# Tuning a minibinder against excinuclease ABC subunit C

The target was excinuclease ABC subunit C from Cyanophyceae, possibly a single domain of it.

Target sequence: MSESIEREAEVILHTLASTSFQDCIALSKEFRELPMTAGIYAVKHRTLGILYIGKTRTLRDRFRGGHKALLWAFIEELKATDIRIAFYPLDFVQWRQLSLELERLIIQAVNPPYNVKIPARD

Starting binder: DEEDDEDEELFLYIILRQLVINHHHDHDEDDEERVERRVERVMRLIREYRKAKRSGGNSSEAREILEEIREALRRFF

The two are predicted to dock like this:
């Protein structure tokens, strides 16, 4: 009867994946459209799908500090207008107790291309 | 006065600069010149990678440059 963390991860993944590109948050100067709250997020491309899954305590600050997934996207010459952010907020308890495992499960399920750390080989 | 392609280049520069700053801010005094030198080096590699990719698509040359980029970025993460 208890909900498993795996089911909670599936709900979050479904939410991130099913959020239409139009409803995702556009990139802007200083990332001011991003909220200052904690949660799990996806960097999404208009046609390629989810490029990166991450977690953060403060979404705007995470991106203002420089984000490797955006760096890689722009190295590969993806357009800024084709990249948006989907976000699933977590409350304090979810963040503190579950966020690391939720992120791990979602990354494992999606295997986004930019979540592979910059490896020694392609 | 529109700069479509240059907007992406500016995004790339800003993101890279923030990554460099955030890795060194607490460690060193604010050495703007050193930050700019590191940023410029990585930007040069990225431009050469893009050029090699467009010329050959494949190629061992592009792969080698990409490896240099990865190595340079590893120091920032």
């Amino acid at each position: 009867m208890s909900e498993s963390i795996e089911r909670e991860a599936e709900v979050i993944l479904h939410t991130l994946a099913s959020t239409s590109f139009q409803d995702c948050i556009a990139l802007s100067k200083e990332f001011r459209e991003l909220p200052m709250t904690a949660g799990i997020y996806a960097v999404k491309h208009r046609t390629l799908g989810i490029l990166y899954i991450g977690k953060t305590r403060t979404l705007r600050d995470r991106f203002r500090g420089g984000h490797k997934a955006l760096l890689w996207a722009f190295i590969e010459e993806l357009k800024a207008t084709d990249i948006r952010i989907a976000f699933y907020p977590l409350d304090f308890v979810q963040w503190r107790q579950l966020s690391l495992e939720l992120e791990r499960l979602i990354i494992q399920a999606v295997n986004p291309p930019y979540n592979v750390k910059i490896p020694a080989r392609d | 006065d529109e700069e479509d392609d240059e907007d992406e280049e500016l995004f790339l520069y800003i993101i890279l600069r923030q990554l460099v700053i955030n890795h060194h801010h607490d460690h060193d005094e604010d050495d703007e010149e050193r930050v700019e030198r590191r940023v410029e080096r990585v930007m040069r590699l990225i431009r050469e990678y893009r050029k090699a990719k467009r010329s050959g698509g494949n190629s061992s040359e592009a792969r080698e440059i990409l490896e240099e980029i990865r190595e340079a970025l590893r120091r920032f993460f």

Nothing here was measured in a lab: the structures and outcomes all came from computational prediction.

## 1. E33D + L66H

The binder's E33, in helix 2, had no lasting contact with the target, while L66 in helix 3 rested against target W72.

Predicted binding was essentially unchanged, and the starting design remained the parent sequence. D33 found no partner, while H66 kept the W72 contact and added a hydrogen bond to target E76. That bond may only have compensated for losing leucine's nonpolar surface.

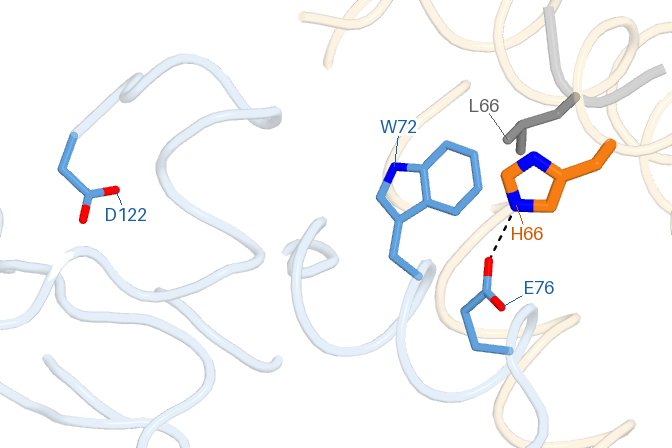
L66H with target W72, E76 and D122, showing the old side chain in gray, the new one in orange and target residues in blue. Here and below, any dashes link polar atoms that lie close in one sampled model; a bond that most other predictions lack is treated as absent in the text.

## 2. D5L + F11W

Both substitutions fell in binder helix 1, where D5 formed a salt bridge with target K79 and F11 lay against target F74 and A80.

The pair was predicted to improve binding and became the parent sequence. L5 gave up the salt bridge and only grazed target K29, but W11 kept phenylalanine's partners and also reached target L27, S28 and F31. The larger indole ring probably filled this mostly hydrophobic patch better, although neither substitution was tried alone.

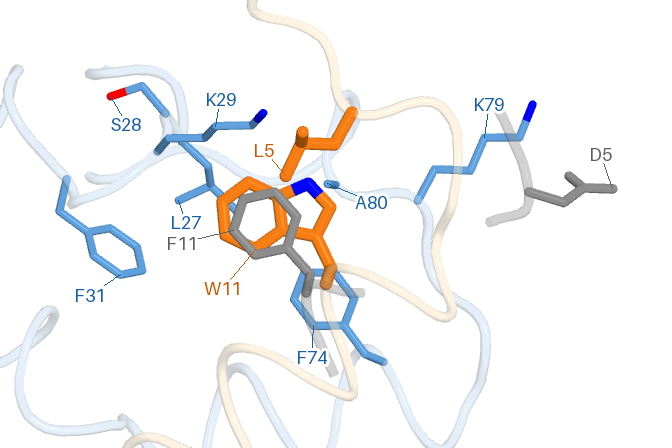
F11W and D5L with target L27, S28, K29, F31, F74, K79 and A80.

## 3. I15L + L16F

Further along binder helix 1, I15 sat among target F31, L70, L71 and F74, and L16 touched target L71.

This variant underperformed badly in silico. The binder shifted, L15 retained only L71 and F74, and F16 had no consistent partner. Leucine branches further from the backbone than isoleucine and may have fitted the cluster poorly, though F16 could share the blame.

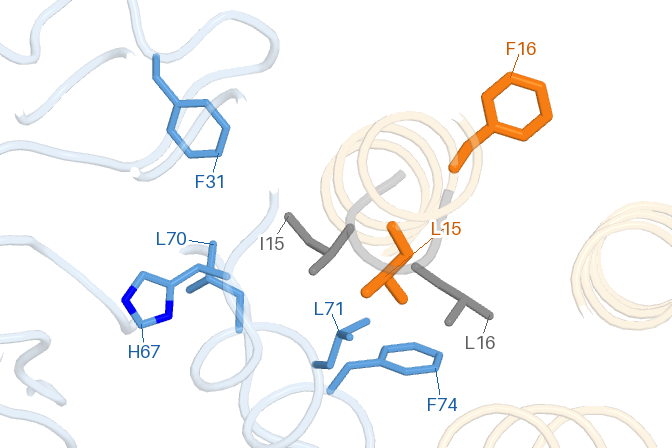
I15L and L16F with target F31, H67, L70, L71 and F74.

## 4. L16F + I46V

This step again replaced the binder's L16, next to target L71, and also shortened I46, which met target I75 from helix 2.

The combination was predicted to impair binding. In a shifted pose, neither new residue held a contact. Valine, one carbon smaller than isoleucine, may have been too short to reach I75, but its effect could not be separated from that of F16.

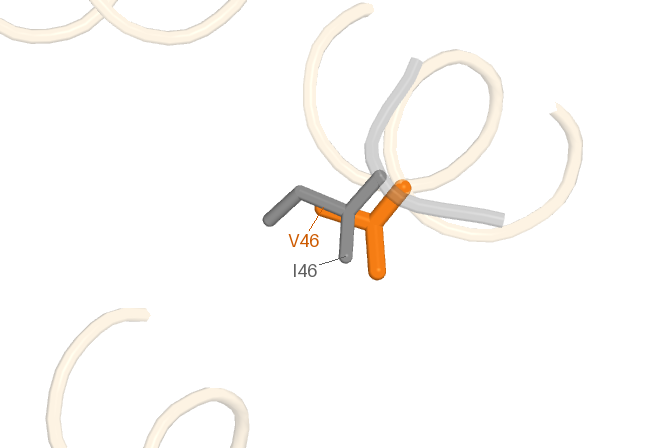
I46V, with the old binder laid onto the new pose.

## 5. K53E + I69N

The binder's K53, in helix 2, only brushed target E76 and E77. I69, in helix 3, made similarly faint contact with target I75.

The design fell far below the parent sequence in silico and could not be placed reliably on the target. Any explanation is therefore tentative: E53 might have repelled the two glutamates, and a polar N69 might have disturbed the binder's own helix packing.

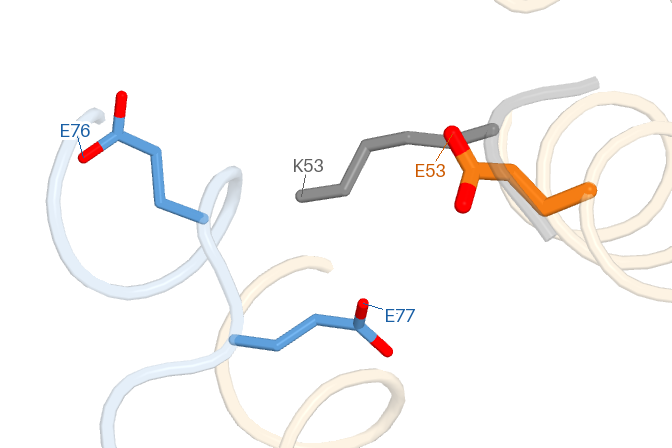
K53E with target E76 and E77, the variant laid onto the earlier design's pose.

## 6. L5I + I46K

Binder L5 lay just within reach of target K29, and binder I46 leaned on target I75.

Together, the substitutions were predicted to impair binding. The binder docked differently, with I5 disengaged and K46 against target F74. A charged side chain plausibly suited this nonpolar surface less well than isoleucine.

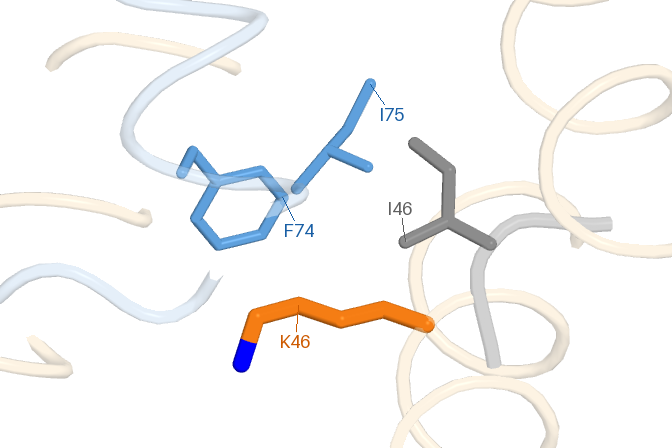
I46K with target F74 and I75.

## 7. R70F

In binder helix 3, R70 lay against target W72.

Replacing it made little difference to predicted binding, so the parent sequence stood. F70 touched target W72 and P119, while binder I15 lost its contact with target F31. The gain and loss may have cancelled out.

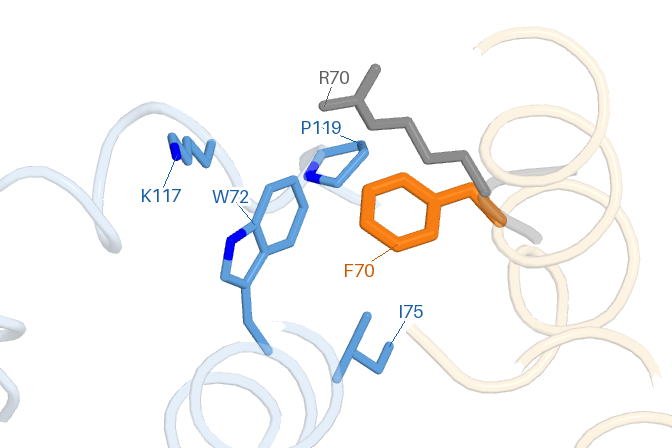
R70F with target W72, I75, K117 and P119.

## 8. I15T + R50G

Binder I15 occupied the target's hydrophobic cluster around L70 and L71. In helix 2, R50 hydrogen-bonded to the backbone of target F74 and formed a salt bridge with target E77.

This pair was predicted to impair binding severely, and no trustworthy pose emerged. Threonine may have brought a hydroxyl into a greasy site, and glycine tends to destabilize helices, so either could have been responsible.

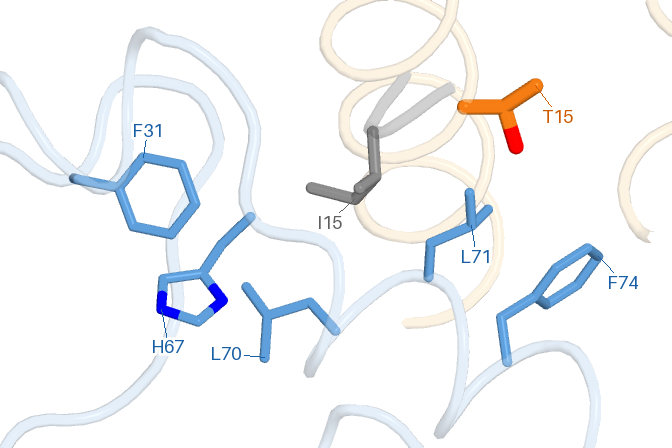
I15T with target F31, H67, L70, L71 and F74.

## 9. Q18D + R50L

Q18, in binder helix 1, touched target R64 and G66 and hydrogen-bonded to the R64 backbone. Binder R50 engaged target F74 and E77.

The variant roughly matched the parent sequence in silico and was not kept. In a different pose, D18 met target G66 and L71 and bonded to the backbone of target H67, while L50 had no stable partner. Arginine's salt bridge seemed dispensable in this arrangement.

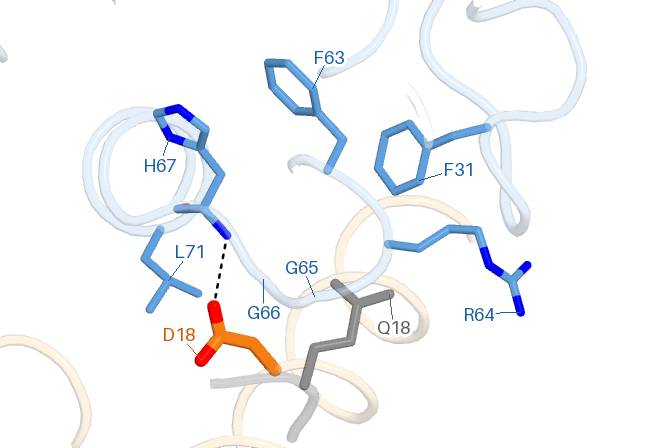
Q18D with target F31, R64, G66, H67 and L71 among the residues drawn.

## 10. Y49H + R50Q

These neighbors in binder helix 2 addressed the same stretch of target: Y49 touched I75, and R50 held F74 and E77.

Predicted binding stayed about level, and the parent sequence was retained. The binder adopted another pose in which neither H49 nor Q50 kept a contact. The contacts did not explain why this cost so little.

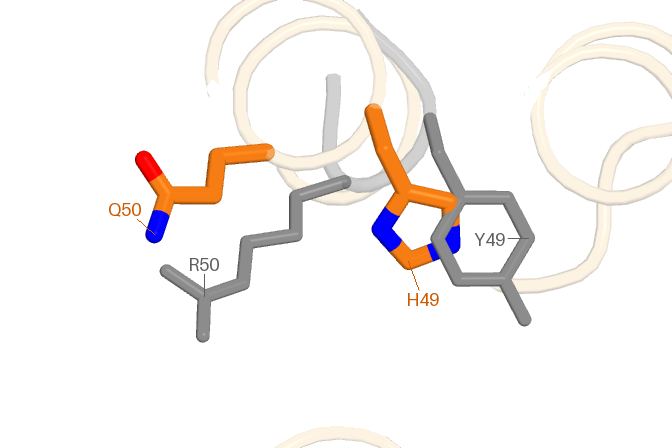
R50Q and Y49H, with the old binder laid onto the new pose.

## 11. L16A + F77M

Binder L16 touched target L71, while F77, in the loop ending the binder, rested on target K68.

The result underperformed in silico. With the binder repositioned, A16 had no lasting contact and M77 lay against target L71 and W72. Losing the terminal aromatic ring, or the bulk at position 16, may have favored a poorer arrangement.

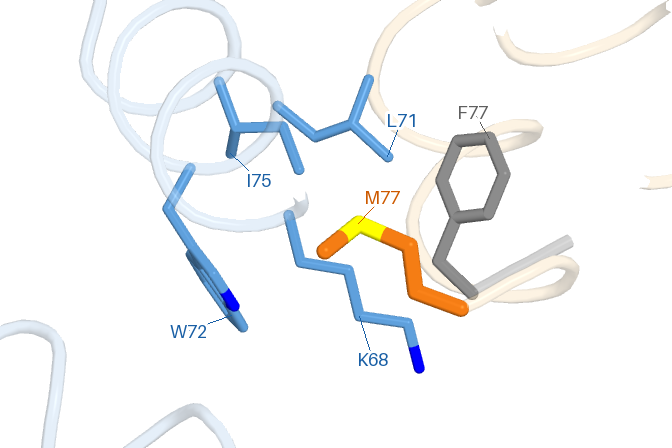
F77M with target K68, L71, W72 and I75, the old binder laid onto the new pose.

## 12. L16A + F77A

The same two binder residues, partners of target L71 and K68, both became alanine.

This too was predicted to impair binding. The pose again differed, with A16 disengaged and A77 touching only target W72. Because this step and the previous one shared L16A, neither established how much F77 itself mattered.

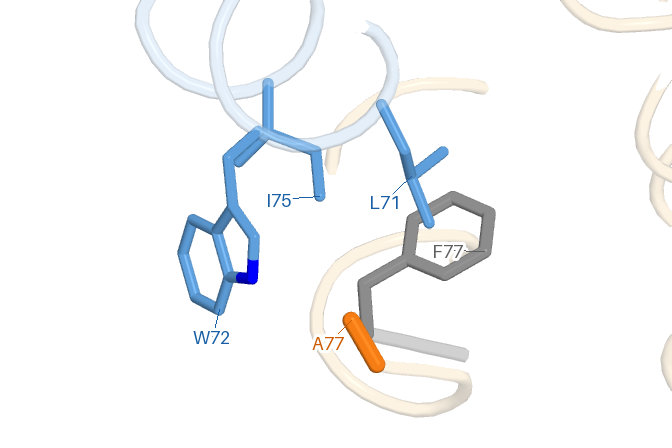
F77A with target L71, W72 and I75, the old binder laid onto the new pose.

## 13. L16K

Here the binder's L16, beside target L71, was replaced on its own by a positively charged residue.

The variant outperformed the parent sequence in silico and took its place. K16 made no persistent target contact, but the binder shifted. Its D7 now met target K79 and A80 and hydrogen-bonded to the A80 backbone, while its W11 and I15 let go of target F31.

Phenylalanine, alanine and lysine at position 16 all lost the L71 contact, so that loss alone could not explain the earlier setbacks. Lysine probably acted indirectly, perhaps by preferring solvent and nudging helix 1 into a better position.

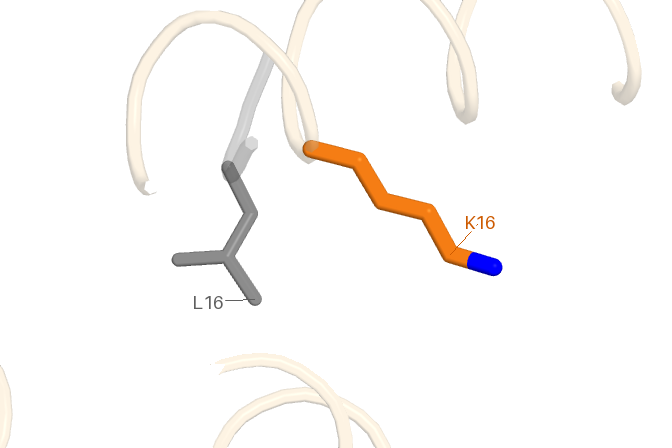
L16K, with the old binder laid onto the new pose.

## 14. L10Y

In the new parent sequence, L10 of helix 1 nestled against target L27, S28, K29 and A80.

Tyrosine was predicted to impair binding. It kept all those partners and even added a hydrogen bond to the S28 backbone. However, binder D7 lost its bond to target T81, and binder W11 lost target L27 and K79. The bulkier ring apparently made its own gain at its neighbors' expense.

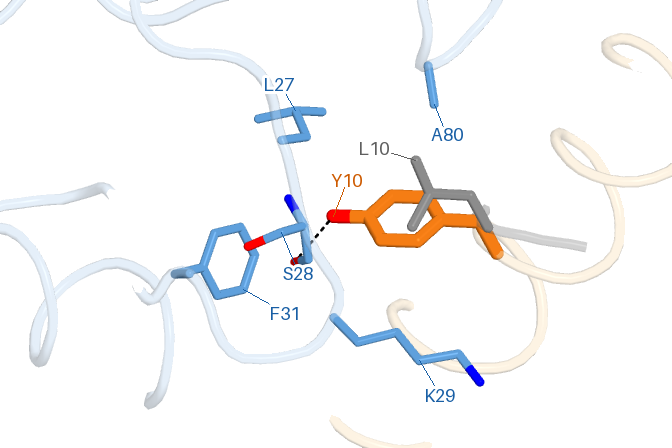
L10Y with target L27, S28, K29, F31 and A80.

## 15. D4L + R17I

On binder helix 1, D4 formed a salt bridge with target K79, and R17 sat close to another positive charge, target R64.

The variant underperformed by a wide margin in silico. Neither new side chain engaged the target, and binder Q18 lost its bond to the backbone of target H67. Any relief from charge repulsion was presumably outweighed by the missing salt bridge or by leaving hydrophobic groups without partners.

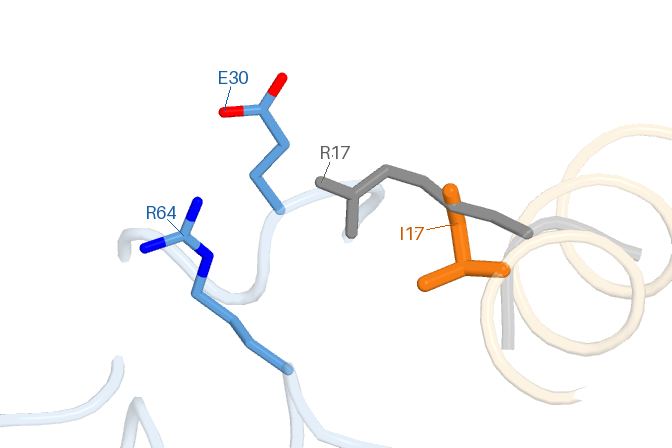
R17I with target E30 and R64.

## 16. R50Q + K53R

Binder R50 now hydrogen-bonded to the backbones of target F74 and I75 and lay against F74 and E77. Binder K53 just skimmed target E76.

These substitutions were predicted to improve binding, and both entered the parent sequence. Q50 preserved the F74 backbone bond and the E77 contact, while R53 made only glancing contact with target I75 and E76. Glutamine's amide could evidently supply the bond without a charge, but the contacts did not explain the gain or reveal which substitution produced it.

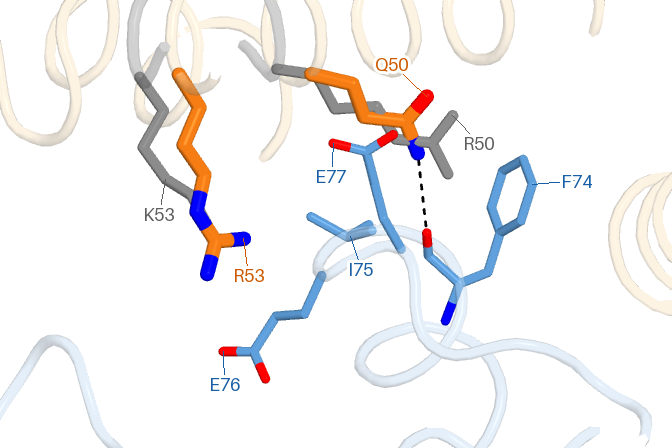
R50Q and K53R with target F74, I75, E76 and E77.

## 17. Q18R + L66H

Binder Q18 lay along target G66 and H67, bonding to the H67 backbone, and binder L66 still rested on target W72.

In silico, the pair underperformed the parent sequence. R18 bonded to the G66 backbone instead, H66 scarcely reached W72, and binder D7 and N22 lost their hydrogen bonds to target T81 and G65, respectively. L66H had been tolerated in step 1, hinting that the long arginine fitted this loop poorly, though the sequence background had since changed.

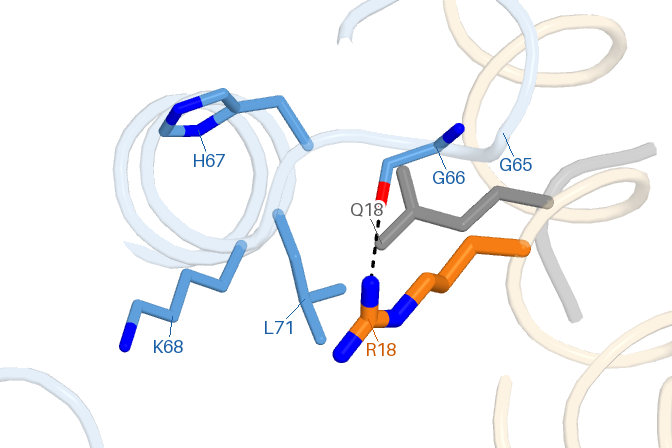
Q18R with target G65, G66, H67, K68 and L71.

## The resulting design

The best design came from step 16 and carried D5L + F11W + L16K + R50Q + K53R. It far outperformed the start in silico, and its interface was predicted with confidence.

Final binder: DEEDLEDEELWLYIIKRQLVINHHHDHDEDDEERVERRVERVMRLIREYQKARRSGGNSSEAREILEEIREALRRFF

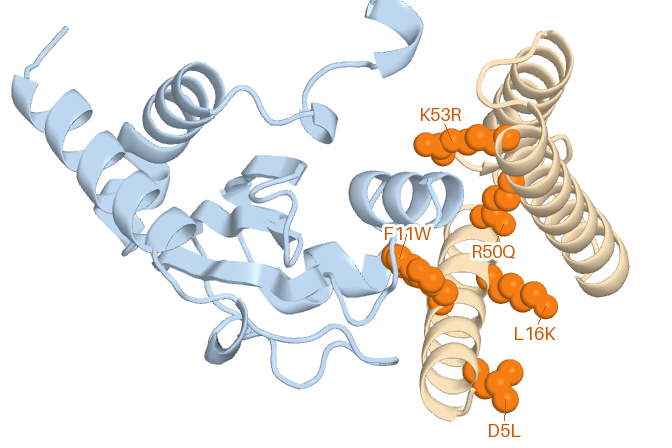
The final complex, with the target in pale blue, the binder in pale orange and side chains that differ from the start as orange spheres.

## What this target wants from a binder

The predictions favored a well-fitted hydrophobic center on binder helix 1. A large aromatic suited position 11, where tryptophan ended up among target L27, L70, A73, F74, K79, A80 and I83 and hydrogen-bonded to the L78 backbone. Beside it, leucine was preferred to tyrosine at binder position 10, and isoleucine appeared best at 15, against target L71 and F74.

Polar contacts framed this center. The modelled interface used acidic binder residues at 4 and 7 to engage target K79 through T81, and amides at 18 and 22 to bond to the backbone of the target loop from G65 to H67. Binder position 16 did best with lysine, despite its lack of a lasting target contact.

The rest of the binder supplied nonpolar side chains: M43, I46 and Y49 covered target F74 and I75, while L66, L73 and F77 covered target W72, L71 and K68. Glutamine at binder position 50 and arginine at 53 were favored as a pair, near the salt bridge from binder R54 to target E77.

The predictions argued against extra bulk at binder position 10. With less certainty, since these substitutions came in pairs, they also discouraged replacing I15, I46 or F77, making 4 and 17 hydrophobic, putting arginine at 18, or combining an acid at 53 with a polar residue at 69.